# Substitutions in an antibody Fv designed against primosomal replication protein N

The target is primosomal replication protein N, a bacterial protein that helps restart DNA replication. The site consists of several strands and two loops, and the binder is an antibody Fv.

Target sequence: MNRLQLTASVVERAAVRYTPAGVPIASATLQHRTEVVEAGIPRQVEMTIEAVAAGDASGRLEQCELGVETLFTGFLAKKSRNARTLVFHITALQDIGKD

Starting design: VH: QVQLVQSGAEVKKPGASVKVSCKASGYTITDYNTSWVRQAPGQGLEWMGVIFVSGSTTYAQKLQGRVTMTTDTSTSTAYMELRSLRSDDTAVYYCARLEGSGFDVWGQGTTVTVSS VL: DIQMTQSPSSLSASVGDRVTITCRASEDVYNILSWYQQKPGKAPKLLIYAADKLETGVPSRFSGSGSGTDFTLTISSLQPEDFATYYCQQLYDESTFGQGTKLEIK

Co-folded model of the target and the binder:
């Protein structure tokens, strides 16, 4: 299983590109900030991660308001075979509402 | 009978331009994205670019600025023009129809020879 | 751009053999990969699209598998007409072909 859920906000995104078949591909940088407890010790987690979305998910990613916390679902993969950099492949997202 | 029929062989000098035509029969050229692929003698296949049904184009980065792809709906014909020709542009040039994620119909190829 | 590396560059095989050709992308291309067969003097012929979908009219001895960066074309029982050069192609970001694999009769 390779499934990631991450609360994050879009801080920048590239213009949508299209595959030769016309499939839209959107790319964005996500910012994540949270507090966690690890081994009984509170710590701050702050990071950015590169993300990509294809097809229907690309439109949803492109419509995200910059800086607004969103729940992203997808999987992780290497950017390239020889790189250590990971890319978050977004397959779904949902607004984080207050109820 | 779906097919793509290309224009005939061309011999050019360095610095010239070439324009290859690709006529669709059995379908309307503007209902599909059309791509161009070339193959130098004894070498592999090289993608050159695509013209979308919208008329938008995407060209291989190495050819950006030297290539223009167009379509003519009235004749159901695609065109590829390559400018500022060099000897390493000598190749067989193919047009191909893009269906989903593959090129399912190919032209017969057009040999372009660039020599002094 | 995304580099596609085929393995092997050439191989010799006998009729009836099972043949496997691999293709490796320098970046993730999802399943947006196709396989082609080309005989001398002829245009390429589509065999497999979307990594594992058999094109209409292509014999069922051909199959494709993989996703992401690692892909395989398999010929389950080689026939005399299968001696050709095979190419993979990614269509995820622009497009690039593998360098080709020449399959020769042993």
């Amino acid at each position: 299983m390779n499934r990631l859920q991450l609360t994050a906000s879009v801080v920048e995104r590239a213009a949508v590109r299209y595959t030769p078949a016309g499939v839209p591909i959107a790319s964005a940088t996500l910012q994540h900030r949270t507090e966690v407890v690890e081994a009984g010790i509170p710590r701050q987690v702050e990071m950015t991660i590169e993300a990509v979305a294809a097809g229907d998910a690309s439109g949803r990613l492109e419509q995200c308001e910059l800086g607004v916390e969103t729940l992203f679902t997808g999987f992780l993969a290497k950017k390239s075979r020889n790189a250590r950099t990971l890319v978050f492949h977004i397959t779904a997202l949902q607004d984080i509402g207050k109820d | 009978q779906v097919q793509l029929v290309q224009s005939g062989a061309e011999v050019k000098k360095p610095g010239a331009s070439v324009k290859v035509s690709c006529k669709a029969s059995g379908y309307t050229i503007t209902d599909y994205n059309t791509s161009w692929v070339r193959q130098a003698p004894g070498q592999g296949l090289e993608w050159m670019g695509v013209i979308f049904v919208s008329g938008s184009t995407t060209y291989a980065q190495k050819l950006q600025g030297r290539v223009t792809m167009t379509t003519d709906t009235s004749t159901s014909t695609a065109y590829m023009e390559l400018r500022s020709l060099r000897s390493d542009d000598t190749a067989v040039y193919y047009c191909a129809r893009l269906e989903g994620s593959g090129f399912d119909v190919w032209g017969q190829g057009t040999t372009v020879t660039v020599s002094s | 751009d995304i580099q596609m590396t085929q393995s092997p560059s050439s191989l010799s095989a006998s009729v009836g053999d099972r043949v496997t050709i691999t293709c490796r992308a320098s970046e993730d291309v999802y399943n947006i990969l196709s396989w082609y067969q080309q005989k001398p003097g002829k245009a390429p012929k589509l065999l497999i699209y979307a990594a594992d979908k058999l094109e209409t009219g292509v014999p069922s001895r051909f199959s494709g598998s993989g996703s992401g960066t690692d892909f395989t074309l398999t010929i389950s029982s080689l026939q005399p007409e299968d001696f050709a050069t095979y190419y993979c192609q990614q269509l995820y970001d622009e497009s690039t072909f593998g360098q080709g694999t020449k399959l020769e009769i042993k």

Residues are numbered sequentially along each chain, not by an antibody scheme. All structures and binding effects described here are computed, and none is measured.

In the starting design, the target loop containing Pro20 and Ala21 meets the heavy-chain complementarity-determining regions (CDRs) and light Leu91. CDR-L3 also lies against target Arg17 and Ile25 on the flanking strands. CDR-L1 reaches target His89 and the loop bearing target Ser80 and Arg81. This design is the initial running best.

## 1. Heavy Phe52→Leu

Heavy Phe52, in CDR-H2, rests against target Pro20 and Gly22. Following its replacement by leucine, the target is predicted to be bound worse than by the running best.

The variant has no reliably modelled pose, so its contacts are unknown. A flat aromatic ring probably covers proline and the exposed backbone of glycine better than a branched aliphatic group does. Phenylalanine stays.

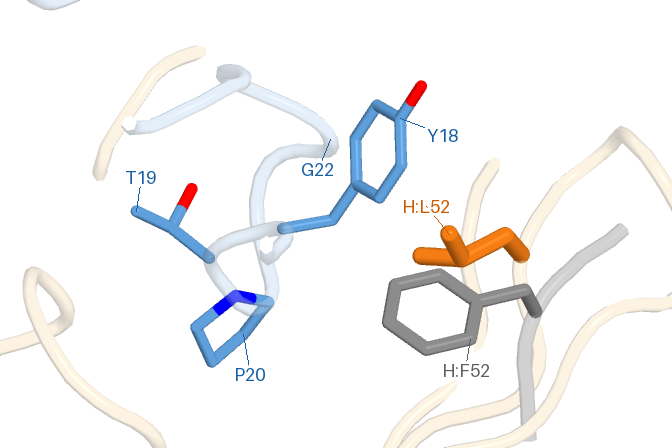
Heavy Phe52→Leu beside target Tyr18, Thr19, Pro20 and Gly22, with the old side chain gray, the new one orange and target residues blue. In every panel, a dashed line is a polar contact in that particular model; some don't hold up in repeat predictions, and the text doesn't count them.

## 2. Light Glu55→Gln

Light Glu55, in CDR-L2, makes no consistent contact with the target. Per the model, exchanging it for glutamine probably lowers affinity.

No dependable pose emerges. The substitution removes a charge at nearly constant size, but the contacts do not explain why that matters, and glutamate is retained.

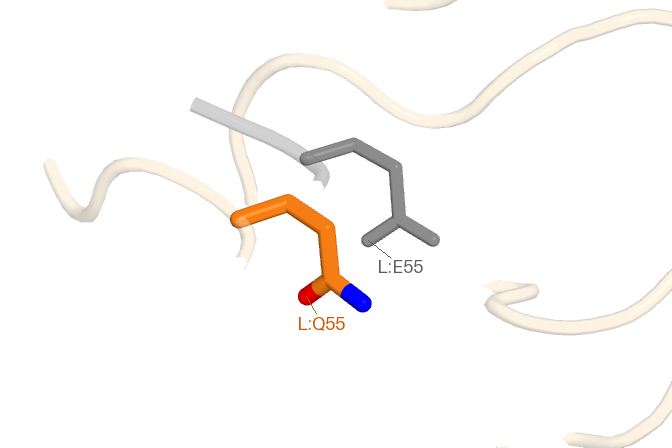
Light Glu55→Gln, with no target residue near enough to draw.

## 3. Heavy Thr58→Leu

Heavy Thr58 lies in CDR-H2 without steadily touching the target. The leucine variant is compared with the running best, and its predicted binding is judged worse.

The complex cannot be modelled with confidence. There is no known target contact to lose, so the cause remains open, and the running best is unchanged.

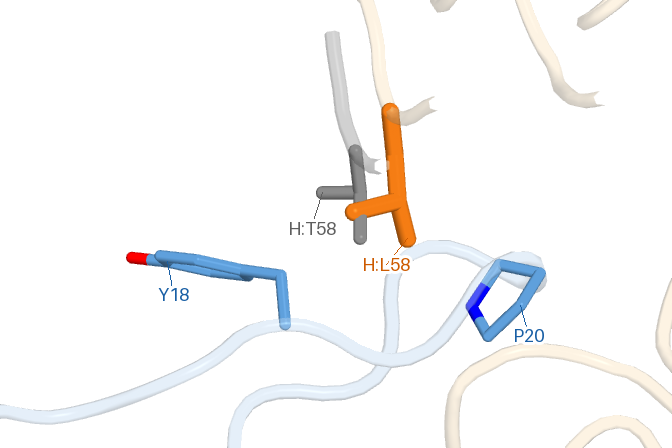
Heavy Thr58→Leu with target Tyr18 and Pro20.

## 4. Light Asp93→Glu

Light Asp93, in CDR-L3, lies against target Arg17 and forms a salt bridge with it. In silico, substituting glutamate should lower affinity for the target.

The variant's placement is uncertain. Glutamate keeps the charge but adds a methylene group, which suggests that the longer side chain fits poorly beside the arginine. Aspartate stays.

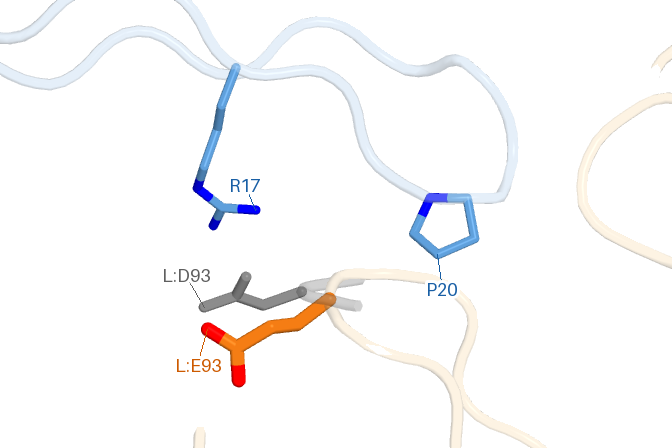
Light Asp93→Glu with target Arg17 and Pro20.

## 5. Light Tyr30→Leu

Light Tyr30, in CDR-L1, presses against target His89 and hydrogen-bonds to it. Following the change to leucine, the target is expected to be bound better than by the running best.

Leucine cannot make that hydrogen bond and only grazes target Ala54 and His89, so direct contacts do not account for the gain. A smaller side chain may let the Fv settle more comfortably against the strands. This variant becomes the running best.

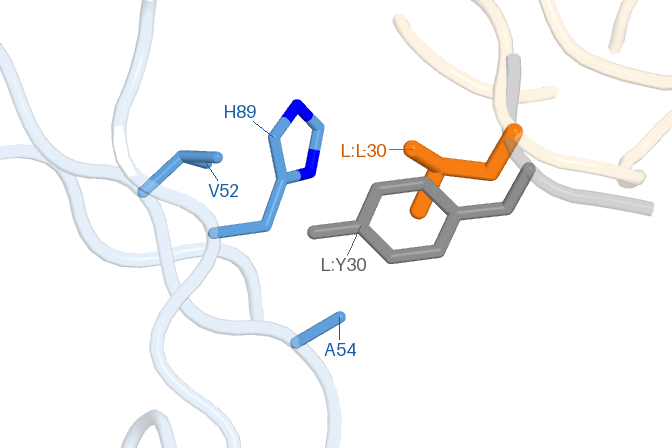
Light Tyr30→Leu with target Val52, Ala54 and His89.

## 6. Light Asp93→Asn

Light Asp93 still contacts target Arg17 and pairs with its charge. Per the model, asparagine here probably leaves affinity about the same.

Asparagine remains against the arginine but gives up the salt bridge. Taken with the glutamate variant, this suggests that side-chain length matters more here than charge. The substitution is not carried forward.

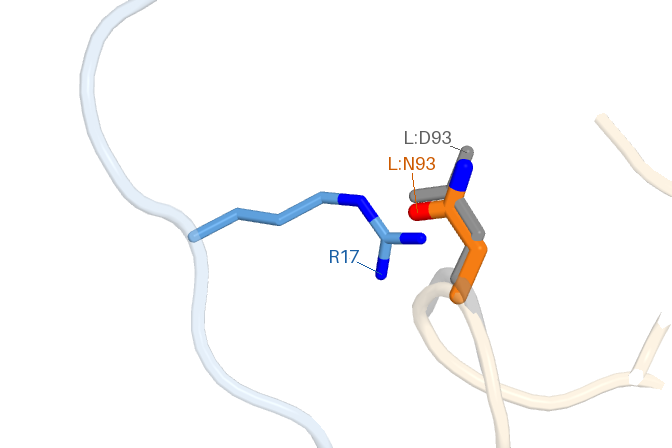
Light Asp93→Asn with target Arg17.

## 7. Heavy Ser101→Asp

Heavy Ser101, in CDR-H3, has no persistent target contact. Set against the running best, the aspartate variant is judged worse in computed binding.

Aspartate finds no steady partner on the target either, and heavy Phe52 loses a contact with target Thr19 that it makes in the running best. The added charge may disturb CDR-H3 and shift the neighbouring interface. Serine is kept.

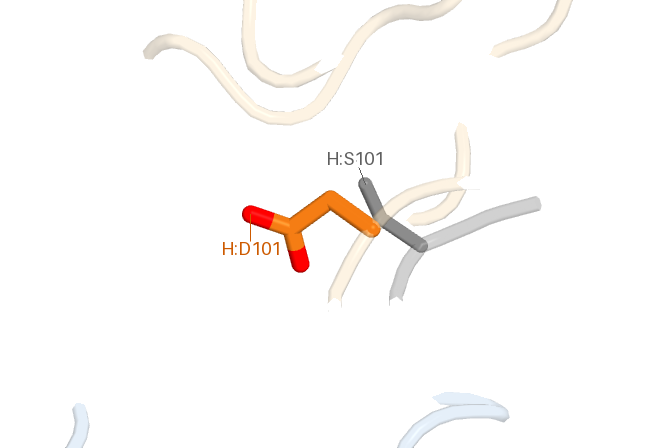
Heavy Ser101→Asp, with no target residue within drawing range.

## 8. Heavy Phe52→Ile

In the running best, heavy Phe52 spans target Tyr18, Thr19, Pro20 and Gly22. In silico, replacing it with isoleucine should lower affinity.

As with leucine, no trustworthy pose results. Both aliphatic replacements fare worse, which implies that this stretch of the target favors the breadth of a ring over hydrophobicity alone. Phenylalanine again stays.

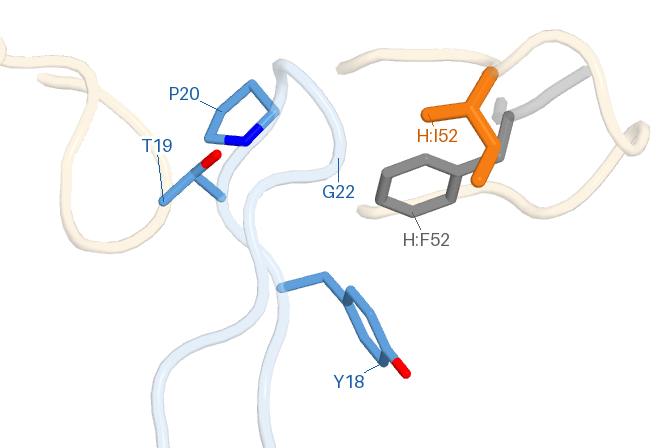
Heavy Phe52→Ile with target Tyr18, Thr19, Pro20 and Gly22.

## 9. Heavy Gly100→Leu and light Glu94→Pro

Heavy Gly100, in CDR-H3, brushes target Ala21, while light Glu94, in CDR-L3, just reaches target Pro20. Following both substitutions, the target is predicted to be bound about as well as by the running best.

Heavy Leu100 makes no stable target contact, and light Pro94 keeps a marginal one with target Pro20. Elsewhere, packing is lost between heavy Trp47 and target Pro20, heavy Phe52 and target Gly22, and light Tyr92 and target Arg17. The contacts do not show why these losses cost so little, and the two substitutions cannot be assessed separately. Neither is kept.

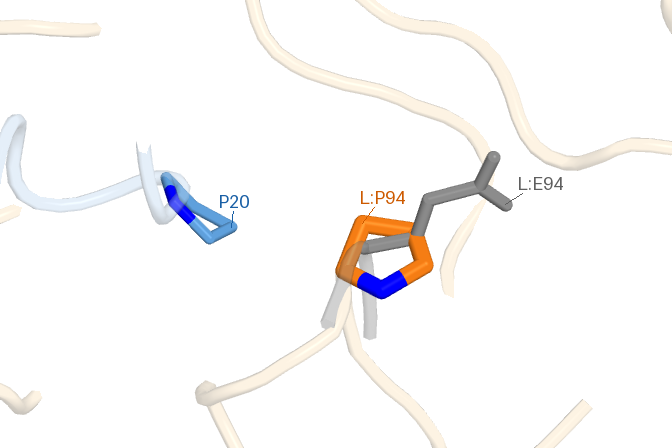
Light Glu94→Pro with target Pro20.

## 10. Light Glu94→Arg

This substitution reverses the charge of light Glu94, which only skims target Pro20. In comparison with the running best, the variant's modelled binding is judged roughly equivalent.

Arginine touches the proline just as faintly, while heavy Trp47 loses its packing there. Charge at this position appears to matter little, and glutamate remains.

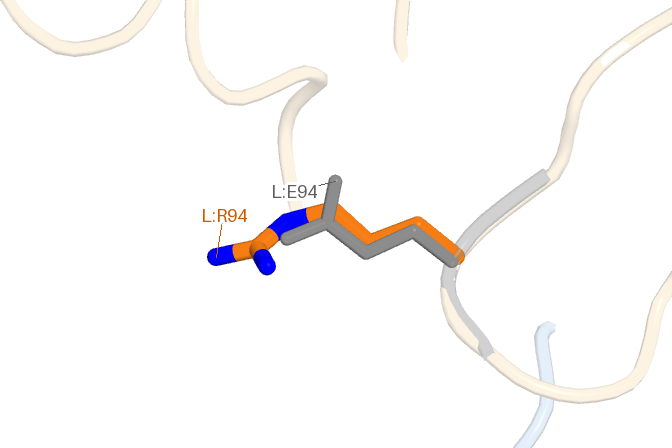
Light Glu94→Arg, with no target residue close enough to appear.

## 11. Light Glu94→Tyr

Light Glu94, with its slight contact to target Pro20, is here exchanged for an aromatic residue. In silico, the substitution should not appreciably alter affinity.

Tyrosine also makes only glancing contact with the proline. The position probably lies too near the edge of the interface for added bulk to help. The running best stands.

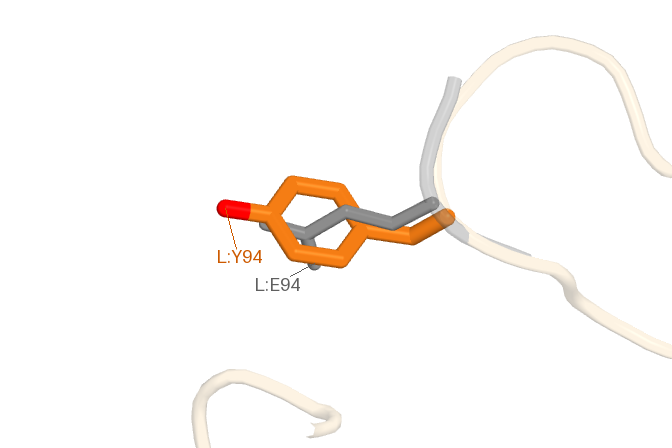
Light Glu94→Tyr, with no target residue near enough to show.

## 12. Light Ile32→Phe

Light Ile32, in CDR-L1, scarcely reaches target Thr19. Following the change to phenylalanine, the target is predicted to be bound far better than by the running best.

The ring lies against target Val23 and Ile25. Light Leu30 now sits firmly against target His89, although heavy Trp47 loses its packing with target Pro20. The likely reason for the gain is that the larger side chain covers a hydrophobic patch beyond the reach of isoleucine. This variant becomes the running best.

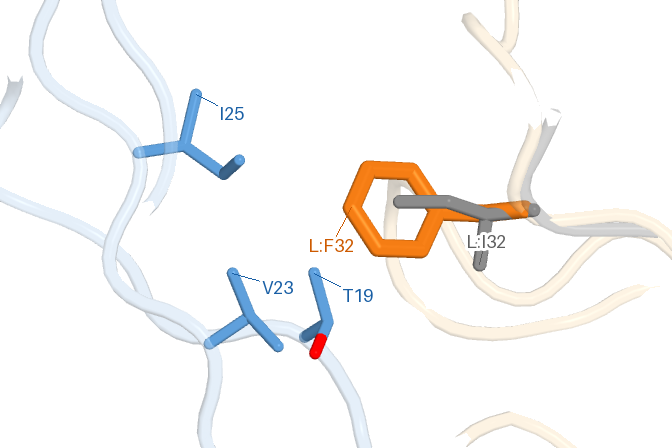
Light Ile32→Phe with target Thr19, Val23 and Ile25.

## 13. Heavy Thr58→Leu and heavy Leu98→Ile

Heavy Thr58 still lacks a steady target contact, whereas heavy Leu98, in CDR-H3, rests on target Pro20 and Ala21. Per the model, the two substitutions together probably boost affinity.

Heavy Leu58 grazes target Tyr18, heavy Ile98 keeps its predecessor's partners, and light Leu91 no longer lies against target Pro20. The branching of isoleucine may suit the target loop, but neither substitution can be credited alone. Heavy Thr58→Leu by itself is unfavorable in the starting design, so either its companion or the intervening light-chain changes could explain the difference. Both substitutions enter the running best.

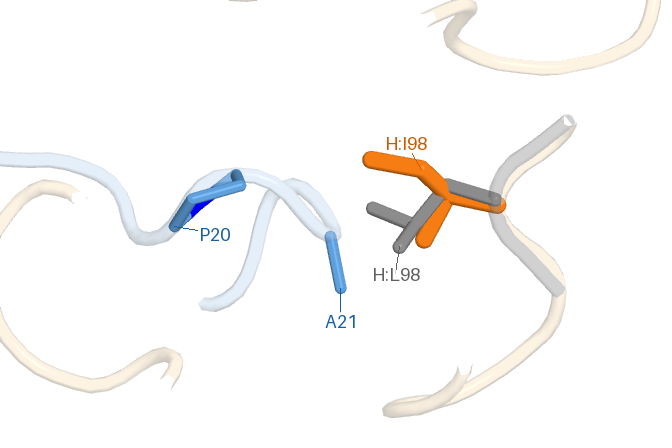
Heavy Leu98→Ile with target Pro20 and Ala21.

## 14. Heavy Ile98→Phe and light Tyr92→Lys

Heavy Ile98 contacts target Pro20 and Ala21. Light Tyr92, in CDR-L3, lies across target Arg17 and Ile25 and makes a backbone hydrogen bond to that arginine. Against the running best, the double variant's predicted binding is judged far worse.

No reliable pose is obtained. Phenylalanine may crowd the target loop, while lysine removes an aromatic surface and brings positive charge near target Arg17. Either or both could be responsible, and both are discarded.

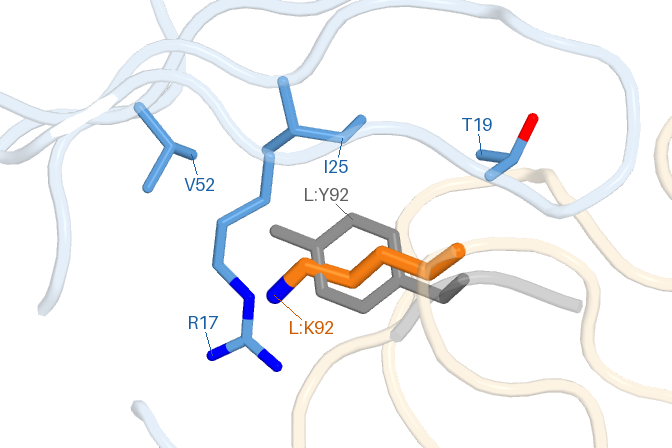
Light Tyr92→Lys with target Arg17, Thr19, Ile25 and Val52.

## 15. Heavy Ser54→Asp and light Glu94→Arg

Heavy Ser54, in CDR-H2, has no regular target contact, and light Glu94 brushes target Pro20. In silico, this pair of substitutions should leave affinity about where it is.

Heavy Asp54 gains no steady partner, and light Arg94 stays in marginal contact with the proline. Both charges probably remain exposed to solvent. Neither substitution is adopted.

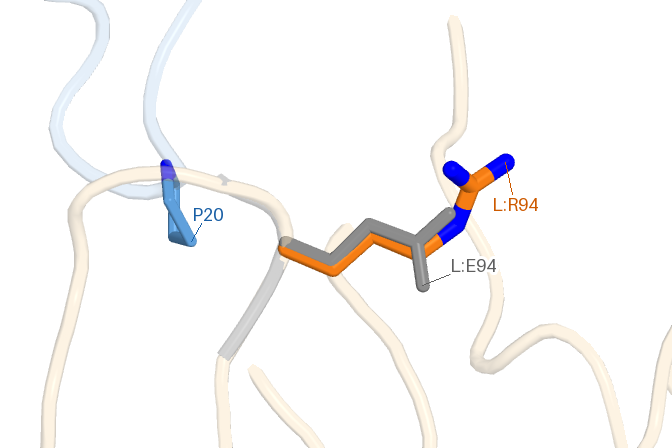
Light Glu94→Arg with target Pro20.

## The final design

The overall best is variant 13, which carries light Tyr30→Leu, light Ile32→Phe, heavy Thr58→Leu and heavy Leu98→Ile. It is predicted to bind far better than the starting design, and its interface is modelled with confidence.

Final design: VH: QVQLVQSGAEVKKPGASVKVSCKASGYTITDYNTSWVRQAPGQGLEWMGVIFVSGSTLYAQKLQGRVTMTTDTSTSTAYMELRSLRSDDTAVYYCARIEGSGFDVWGQGTTVTVSS VL: DIQMTQSPSSLSASVGDRVTITCRASEDVLNFLSWYQQKPGKAPKLLIYAADKLETGVPSRFSGSGSGTDFTLTISSLQPEDFATYYCQQLYDESTFGQGTKLEIK

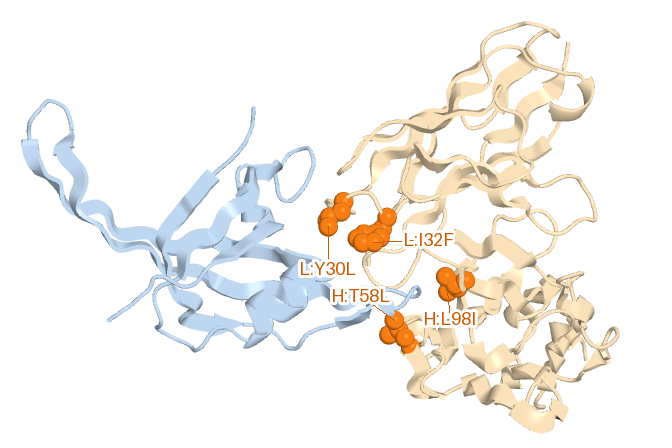
The whole final complex, with the target pale blue, the binder pale orange and side chains that differ from the start as orange spheres.

## What the target wants from a binder

The predictions favor a largely hydrophobic enclosure around target Pro20, built from heavy Trp47, Val50, Phe52 and Ile98, with heavy Asn33 hydrogen-bonding to the proline's backbone. An aromatic ring is preferred at heavy position 52, and a branched aliphatic side chain serves at heavy position 98.

Along the strands, the predictions favor phenylalanine at light position 32, against target Val23, and leucine over tyrosine at light position 30, against target His89. Light Tyr92 covers target Arg17 and Ile25, and light position 93 suits a short aspartate or asparagine. In the final model, light Asp28 also hydrogen-bonds to target Lys79 and His89, and light Asp70 forms a salt bridge with target Arg81, though no variant tests these contacts.

The predictions disfavor leucine or isoleucine at heavy position 52, glutamate at light position 93, and heavy Phe98 combined with light Lys92. Charge changes outside the contact surface can also carry a predicted cost, as at light position 55 and heavy position 101. Light position 94 accepts varied side chains with no expected gain. The largest predicted gain comes from extending a hydrophobic side chain onto a nearby nonpolar patch of the target.